Target, a response regulator: MAKKKIMVVDDDPDMIYTVKHGLEHLTSDYEFLEVGSGSDCIKLLEKGEKPDLILLDIMMPGMNGWEVATKLKSNPLWKKIPFVFLTAKTDDMSKGMGSLASEDYICKPFDISELKKRIEKIIEIGITP

Starting binder, a nanobody (VHH): QVQLVESGGGLVQAGGSLRLSCAASGFTFTIDMMGWYRQAPGKQRELVAAIFSTGFPNYADFVKGRFTISRGNAKNTVYLQMNSLSVEDTAVYYCATLASDYRRREYRFYWGQGTQVTVSS

Predicted complex (target, then binder):
């Protein structure tokens, strides 16, 4: 099966590294697009990039994760792209609002094995018996 | 001195309608979302509806089609139009805001005091 494409959008390069290399240690099923800002995420999508999942930080300078989420849901070409918030905000009410807007809401710090499990629930992996 | 002031609650017959209002003031952070939660006696608070700062609305599955969230002309005002109410909608309804300070990587969640909605059979 072709690798699934995960776009990781975070202004912290250490977080992008942790996600990419942590998941690569556990599985070879994914390829990664590393994106350092919300505006760069939108630019890639405008150029025709088609990720299978977006992992999206909320607290970014400039175009924040809420603004990115709004653009994704408002655009007919992008509204079917699943996205998951990956963020330092942990209170239950923020999780409720974020989860209404996204497929999942994952708090930093996170267990990389748990992140993989939650990604698998969202991304169809063509491994069947 | 952030304030969220709800109004519009009350007693209504099943099948009836109410319109809740919330005015927010005193914010120094960016308001990312405004919305409504509710809490029935003995239950956890649950999200009813939320609206992004851009005007894009989101609804919990159980209220789909019956309730409409909207922003007022003053952008720090949000409304919840509640139609086809049933006894199961009886709860205290809370206005909520999610406000973020992106430079400090902080956000805060603010609640109103709540407004009672009671639906009689």
């Amino acid at each position: 099966m072709a690798k699934k494409k995960i776009m990781v959008v975070d202004d912290d390069p250490d977080m992008i590294y942790t996600v990419k290399h942590g998941l690569e240690h556990l599985t070879s099923d994914y390829e990664f697009l590393e994106v350092g800002s919300g505006s760069d995420c939108i630019k890639l999508l405008e150029k025709g990039e088609k990720p299978d999942l977006i992992l999206l930080d909320i607290m970014m300078p400039g175009m924040n994760g809420w603004e990115v989420a709004t653009k994704l849901k408002s655009n007919p070409l992008w509204k079917k792209i699943p996205f998951v918030f990956l963020t330092a905000k942990t209170d239950d009410m923020s999780k409720g609002m974020g989860s209404l807007a996204s497929e999942d809401y994952i708090c930093k710090p996170f267990d990389i094995s748990e992140l993989k499990k939650r990604i698998e629930k969202i991304i169809e992996i063509g491994i069947t018996p | 001195q952030v304030q969220l002031v709800e109004s519009g609650g009350g007693l209504v017959q099943a099948g009836g309608s109410l319109r809740l209002s919330c005015a927010a003031s005193g914010f120094t952070f960016t308001i990312d979302m405004m919305g409504w939660y509710r809490q029935a006696p003995g239950k956890q608070r649950e999200l009813v509806a939320a609206i992004f700062s851009t005007g894009f609305p989101n609804y919990a599955d159980f209220v789909k089609g019956r309730f409409t969230i909207s922003r007022g002309n003053a952008k720090n005002t949000v409304y919840l139009q509640m139609n086809s109410l049933s006894v199961e909608d009886t709860a205290v309804y809370y206005c909520a805001t999610l406000a973020s300070d992106y430079r400090r990587r902080e956000y805060r969640f603010y609640w109103g005091q709540g407004t009672q909605v009671t639906v009689s059979s």

The site spans a helical face of the target, with hydrophobic Trp66, Met93, Met97 and Leu100, and adjoining loops that carry Met59, Asn64, Lys89 and Asp91. The nanobody meets it with all three CDRs and part of its framework. Numbering is sequential along each chain, with no antibody scheme. Every structure and outcome here is computed, and none is measured. Each variant makes substitutions in the incumbent, the best binder design so far.

## Variant 1: L98I+Y107F

In CDR3, Leu98 rests on target Trp66, while Tyr107 lies against target Lys89 and Asp91 and hydrogen-bonds to the latter. The pair brings a predicted gain and becomes the incumbent. Ile98 now touches target Ser94, and Phe107 keeps both of the tyrosine's neighbours without the hydrogen bond. The hydroxyl seems dispensable, though neither substitution is tested alone.

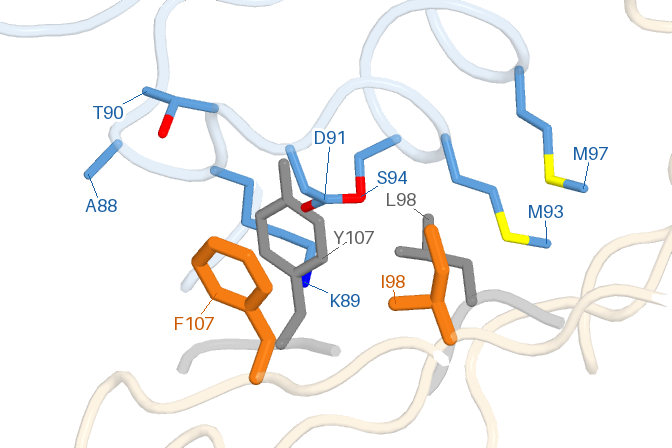
L98I+Y107F near target Lys89, Asp91 and Ser94, with old side chains gray, new ones orange and target residues blue. Only one of the repeated predictions is pictured each time, with dashes for its possible hydrogen bonds; a bond that most other predictions lack is treated as absent in the text.

## Variant 2: D32Y

Asp32 in CDR1 sits against target Trp66. Tyrosine here causes a large predicted loss, and the incumbent stays. The model cannot place the variant reliably, so there are no new contacts to read. The ring may be too bulky for the space beside the tryptophan.

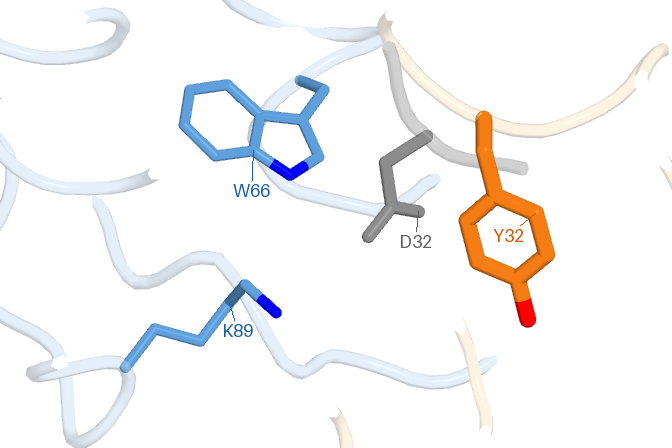
D32Y laid onto the earlier pose, beside target Trp66 and Lys89.

## Variant 3: T97L+I98Y

At the base of CDR3, Thr97 grazes target Met93 and Ile98 contacts target Ser94. The variant scores far below the incumbent and is dropped. No dependable complex emerges. Enlarging two adjacent side chains may crowd the loop's base, but their effects cannot be separated.

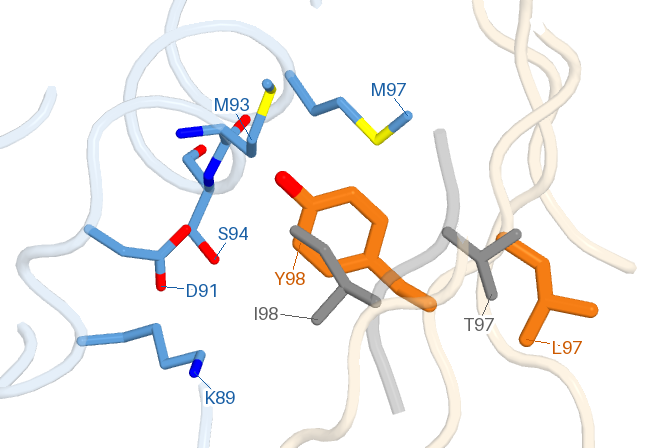
T97L+I98Y with target Met93, Ser94 and Met97.

## Variant 4: Y102M+E106Y

Tyr102 in CDR3 covers target Ile58, Met59 and Asn64, hydrogen-bonding to the last, while binder Glu106 only brushes Met59. By the model, this variant is much less likely to bind, and it is set aside. Its placement is uncertain. Losing the ring and hydrogen bond at 102 could be responsible, as could the added bulk at 106.

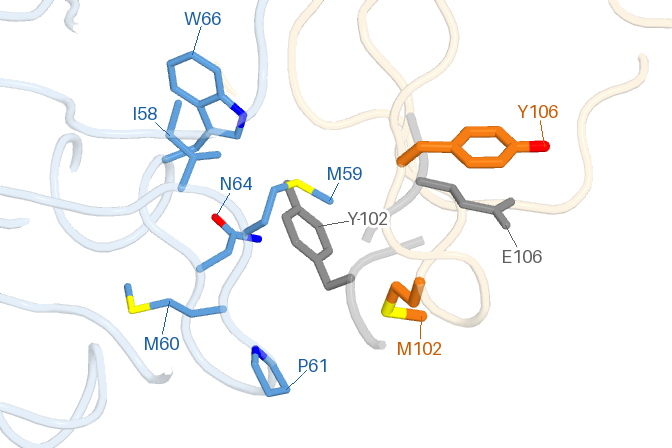
Y102M+E106Y laid onto the earlier pose, near target Ile58, Met59 and Asn64.

## Variant 5: F56Y+I98N

Phe56 in CDR2 leans on target Lys73, and Ile98 on target Ser94. The variant comes out ahead in the prediction, so both substitutions carry forward. Tyr56 reaches target Thr70 as well as Lys73, and Asn98 hydrogen-bonds to target Lys89 and Ser94. These additions plausibly outweigh the packing that binder Arg105 loses against target Met59.

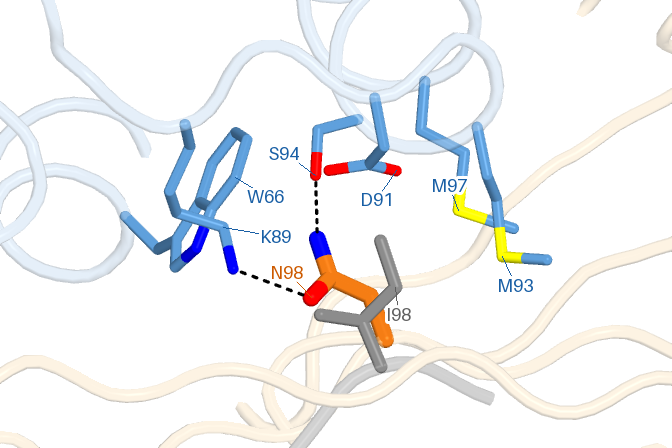
I98N among target Trp66, Lys89 and Ser94.

## Variant 6: D32Y+R105G

Asp32 contacts target Trp66. Arg105, in CDR3, forms a salt bridge with target Asp11 and a hydrogen bond to the backbone of target Met59. The predicted effect is strongly negative, and the incumbent holds. The model finds no trustworthy pose. Since D32Y does the same alone, this result says little about R105G.

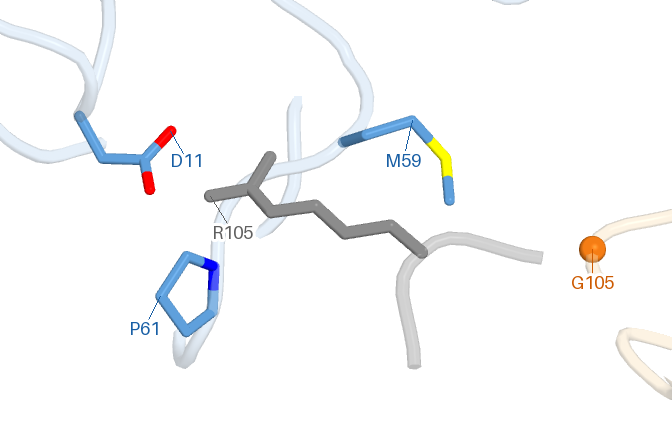
R105G laid onto the earlier pose, near target Asp11, Met59 and Pro61.

## Variant 7: T54G+N58A

In CDR2, Thr54 touches and hydrogen-bonds to target Thr70, and Asn58 lies on target Leu100. The prediction is essentially unchanged, and the variant is not adopted. Gly54 hardly reaches Thr70, while Ala58 meets target Met97 and Leu100. Either the two polar side chains contribute little, or the new hydrophobic contact offsets their removal.

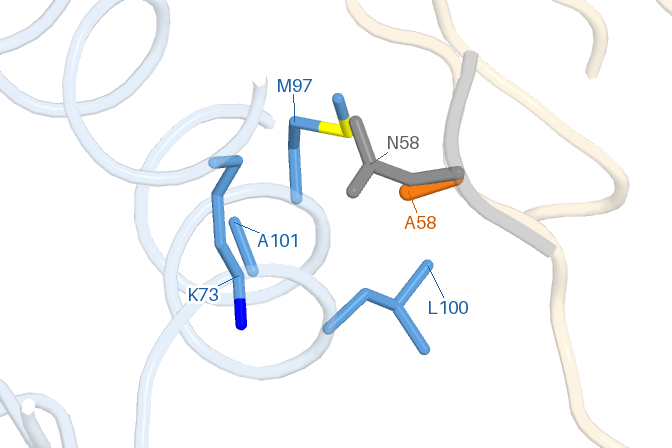
N58A beside target Met97, Leu100 and Ala101.

## Variant 8: N98I+F109Y

Asn98 hydrogen-bonds to target Lys89 and Ser94, and Phe109, late in CDR3, rests on target Asp91 and Met93. The pair scores above the incumbent and replaces it.

The pose shifts. Ile98 now nestles among target Trp66, Met93 and Met97, while Tyr109 lies against target Lys89 and Met93 and takes over the hydrogen bond to Ser94. Binder Tyr37 gains target Met97, binder Phe52 trades target Trp66 for Ala69 and Lys73, and binder Thr54 loses its hydrogen bond. The likely benefit is a division of labour, with isoleucine filling a hydrophobic patch and tyrosine satisfying the serine.

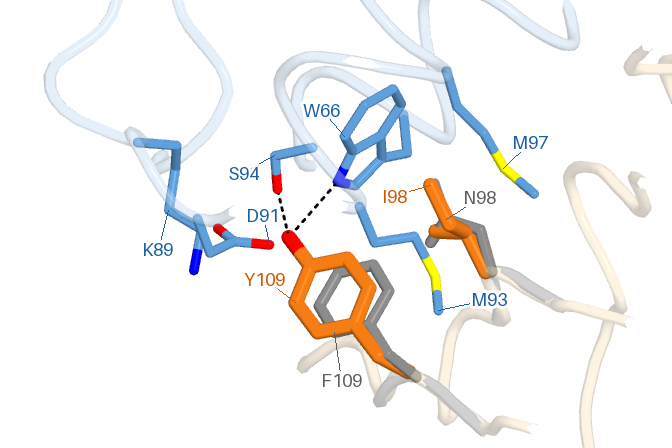
N98I+F109Y near target Trp66, Met93, Ser94 and Met97, with the old binder laid onto the new pose.

## Variant 9: I98L+F107Q

Ile98 touches target Trp66, Met93 and Met97, and Phe107 now sits among target Ile58, Met59, Asn64, Trp66 and Lys89. A predicted loss follows, and neither substitution is kept. Of those partners, Leu98 retains only Trp66, and Gln107 only Met59 and Lys89. Thinner hydrophobic packing probably costs more than binder Tyr102 recovers through a renewed hydrogen bond to target Asn64.

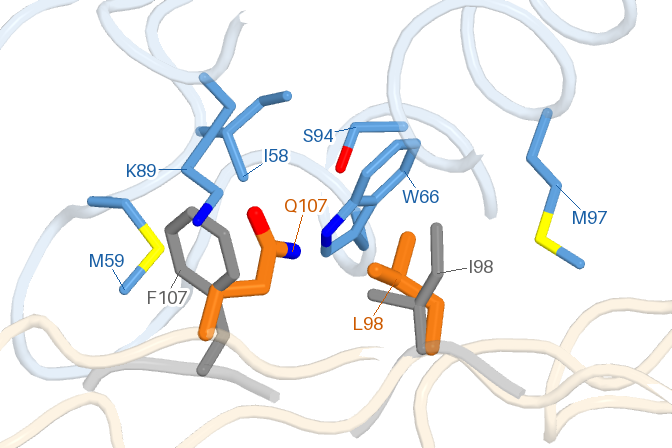
I98L+F107Q near target Met59, Trp66 and Lys89, with the old binder laid onto the new pose.

## Variant 10: R105G

In the current pose, Arg105 lies against target Gly62 and no longer has its salt bridge. Glycine makes the design more likely to bind, by the model, and is carried forward. Its backbone hydrogen-bonds to the backbone of target Gly62 and to target Asn64. Binder Tyr37 also gains a bond to the backbone of target Asp92, and binder Tyr109 reaches target Trp66. Removing the side chain appears to let the two loops meet closely, which further implicates D32Y in variant 6, although the pose has since changed.

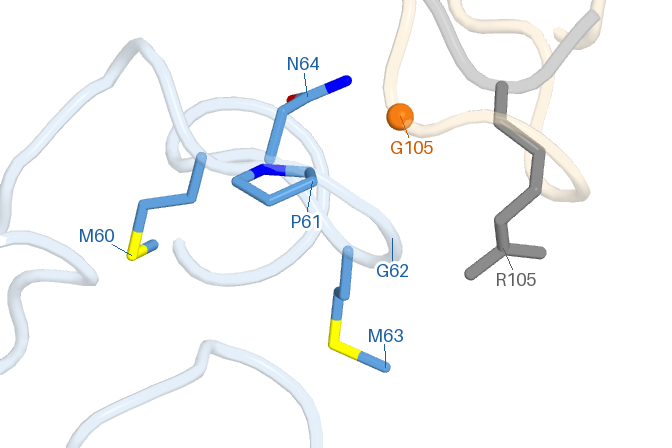
R105G alongside target Pro61, Gly62 and Asn64.

## Variant 11: Y56F+R104G

Tyr56 now only skims target Lys73, and Arg104 in CDR3 makes glancing contact with target Pro61 and Gly62. The predicted effect is positive, giving a new incumbent. Phe56 settles onto Lys73, and Gly104 forms a backbone-to-backbone hydrogen bond with Gly62. A second glycine may help the loops fit together, though the gain cannot be assigned to it alone. One possible cost is that binder Asp101 moves near target Glu67, another negative charge.

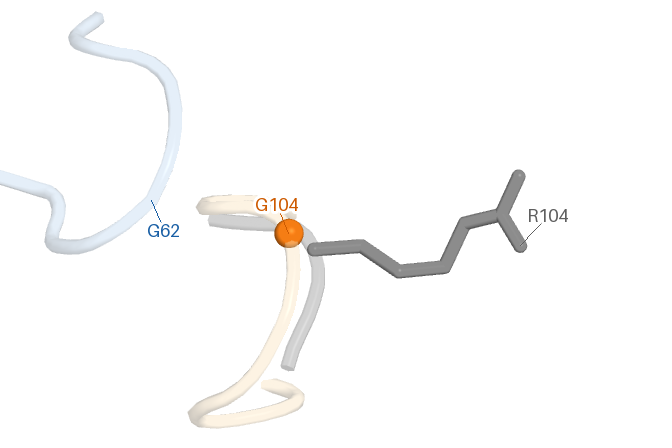
R104G next to target Gly62.

## Variant 12: G35E+G104E

Gly35 in CDR1 lies just within reach of target Met97, and Gly104 bonds to the backbone of target Gly62. The variant comes out far behind in the prediction and is discarded. With no reliable pose, the cause is open. Glu35 may bury a charge beside the methionine, and Glu104 may disturb the close approach of the loops.

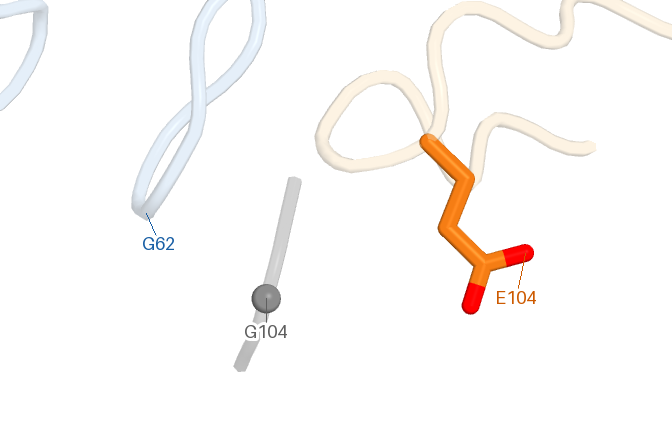
G104E laid onto the earlier pose, next to target Gly62.

## Variant 13: N58M+F107M

Asn58 touches target Leu100 and hydrogen-bonds to its backbone, while Phe107 contacts target Ile58, Met59, Asn64, Trp66 and Lys89. The predicted loss is large, so the incumbent stands. Met58 adds target Ala101 but gives up the hydrogen bond, Met107 loses Lys89, and binder Asp32 ends up near the like charge of target Glu67. Because variant 7 tolerates alanine at 58, albeit in an earlier pose, the missing ring at 107 or the longer chain at 58 seems the likelier cause.

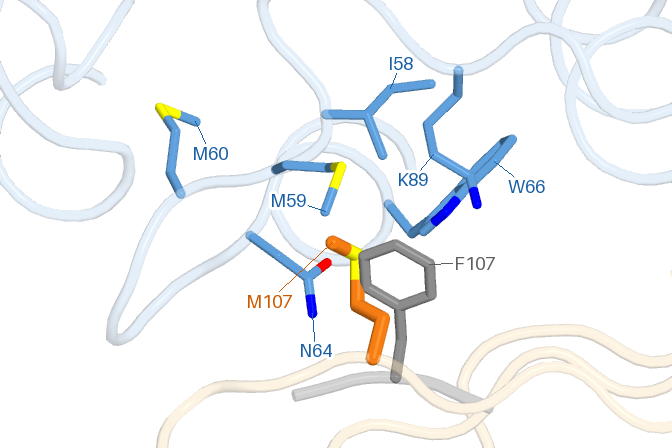
F107M among target Ile58, Met59, Trp66 and Lys89.

## Variant 14: I98V+Y109Q

Ile98 contacts target Trp66, Met93 and Met97. Tyr109 hydrogen-bonds to target Trp66 and Ser94 and lies against Trp66, Lys89, Asp91 and Met93. The variant scores about level with the incumbent, which stays. Val98 keeps only Trp66, while Gln109 touches Met93 and hydrogen-bonds to Asp91 and Ser94. The glutamine's polar contacts may compensate for the reduced packing.

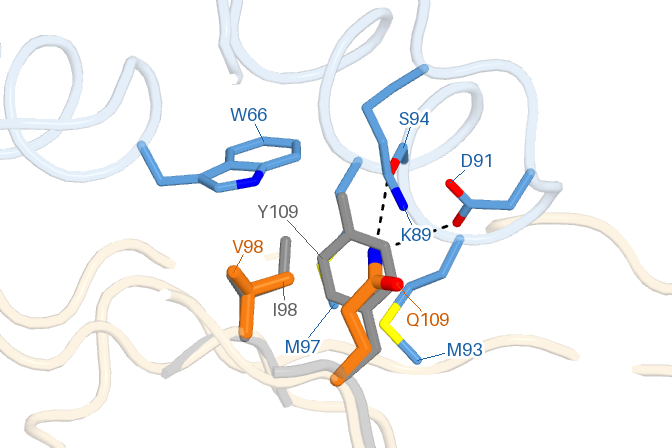
I98V+Y109Q with target Trp66, Asp91, Met93 and Ser94.

## Variant 15: G104W

Gly104 pairs with target Gly62 through a backbone hydrogen bond. With tryptophan, the design is less likely to bind, by the model, and is not retained. Trp104 only grazes Gly62, and the bond is gone. The large ring finds nothing to cover, and it probably restricts a backbone shape that glycine allows.

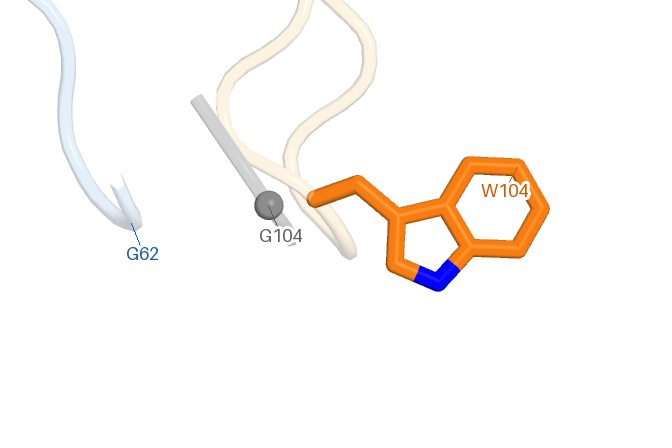
G104W beside target Gly62.

## Variant 16: S100Q+G104S

Ser100 in CDR3 hydrogen-bonds to target Asn64 and touches target Glu67, and Gly104 bonds to target Gly62. The pair falls far behind in the prediction and is dropped. Gln100 keeps the Asn64 bond but loses Glu67, and Ser104 has no stable contact with the target. Even a small side chain may be unwelcome at 104, though S100Q could share the responsibility.

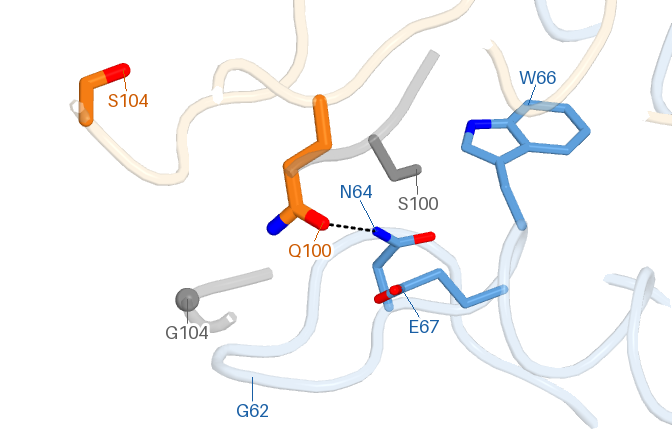
S100Q+G104S near target Gly62, Asn64 and Glu67.

## Variant 17: T97Y+G105Y

Thr97 lightly touches target Met93, and the backbone of Gly105 hydrogen-bonds to target Asn64. The predicted effect is sharply negative, leaving the incumbent in place. Tyr97 gains no contact, and Tyr105 rests on target Pro61 without the Asn64 bond. Binder Tyr37 also loses its bonds to the backbone of target Asp92 and Met93, suggesting that the extra bulk unsettles the wider interface.

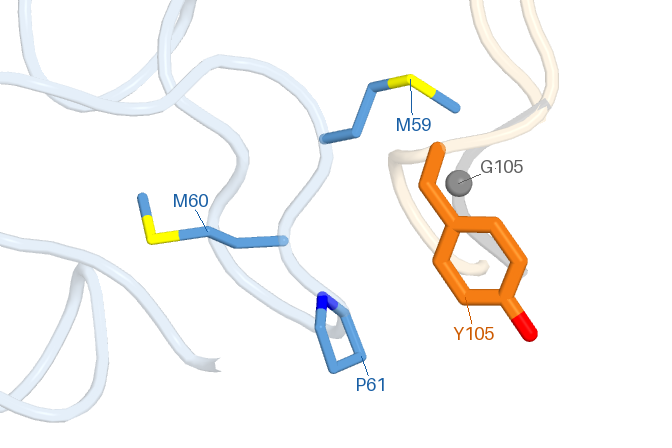
G105Y near target Met59, Met60 and Pro61, with the old binder laid onto the new pose.

## Variant 18: F107Y+Y109F

Phe107 sits among target Ile58, Met59, Asn64, Trp66 and Lys89, and Tyr109 hydrogen-bonds to target Trp66 and Ser94. Moving the hydroxyl from one ring to the other gives a predicted loss, and the incumbent remains. Tyr107 loses contact with Asn64, while Phe109 touches target Met93 and Ser94 but makes neither hydrogen bond. The hydroxyl appears more useful at 109, where it has partners.

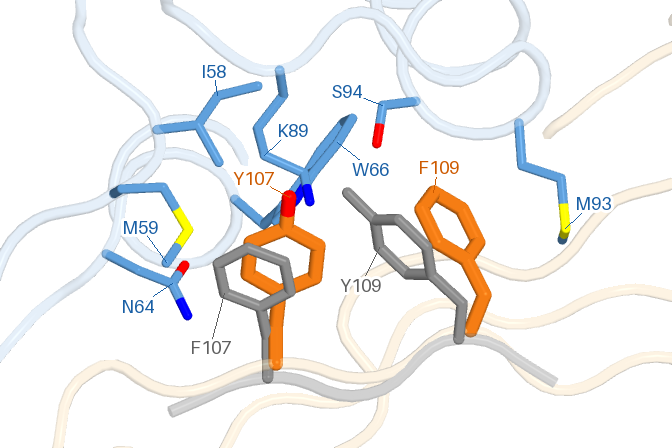
F107Y+Y109F among target Asn64, Trp66, Met93 and Ser94.

## The final design

The best design is variant 11: QVQLVESGGGLVQAGGSLRLSCAASGFTFTIDMMGWYRQAPGKQRELVAAIFSTGFPNYADFVKGRFTISRGNAKNTVYLQMNSLSVEDTAVYYCATIASDYRGGEFRYYWGQGTQVTVSS

It carries L98I+R104G+R105G+Y107F+F109Y, all in CDR3, with position 56 back at its original phenylalanine. It scores far above the starting nanobody in the prediction, and its interface is modelled with confidence.

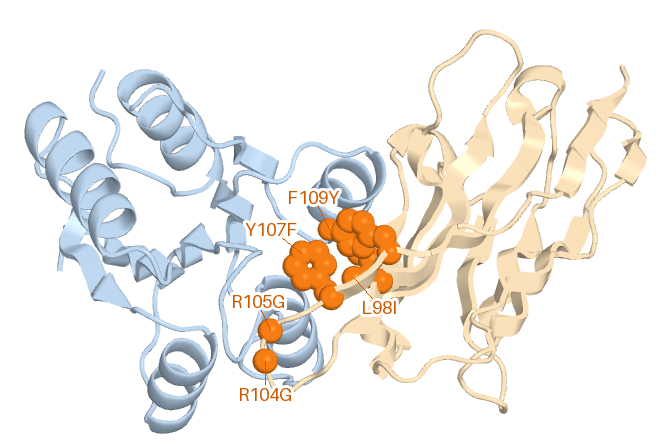
The whole final complex, with the target pale blue, the binder pale orange and the side chains that differ from the start as orange spheres.

## What this target wants

The predictions favor hydrophobic cover over target Trp66, Met93 and Met97. Binder Ile98 touches all three, supported by Met33 and framework Tyr37, Leu47 and Trp111. Position 98 depends on its neighbours: asparagine serves in an earlier pose, and valine is tolerated alongside Gln109. At binder position 107, the model prefers phenylalanine, set between target Met59, Trp66 and Lys89. At 109, it favors a side chain that can hydrogen-bond to target Ser94, such as tyrosine or glutamine. These preferences all come from paired substitutions.

Along the target loop at Gly62 and Asn64, the predictions favor backbone contact, with glycine at binder positions 104 and 105 and a further hydrogen bond from Ser100.

The clearest things to avoid are bulky aromatics at binder positions 32 and 104, each a predicted loss on its own. Paired substitutions also argue against enlarging Thr97 or Gly105, placing a charge at 35, and removing the rings at 102 and 107.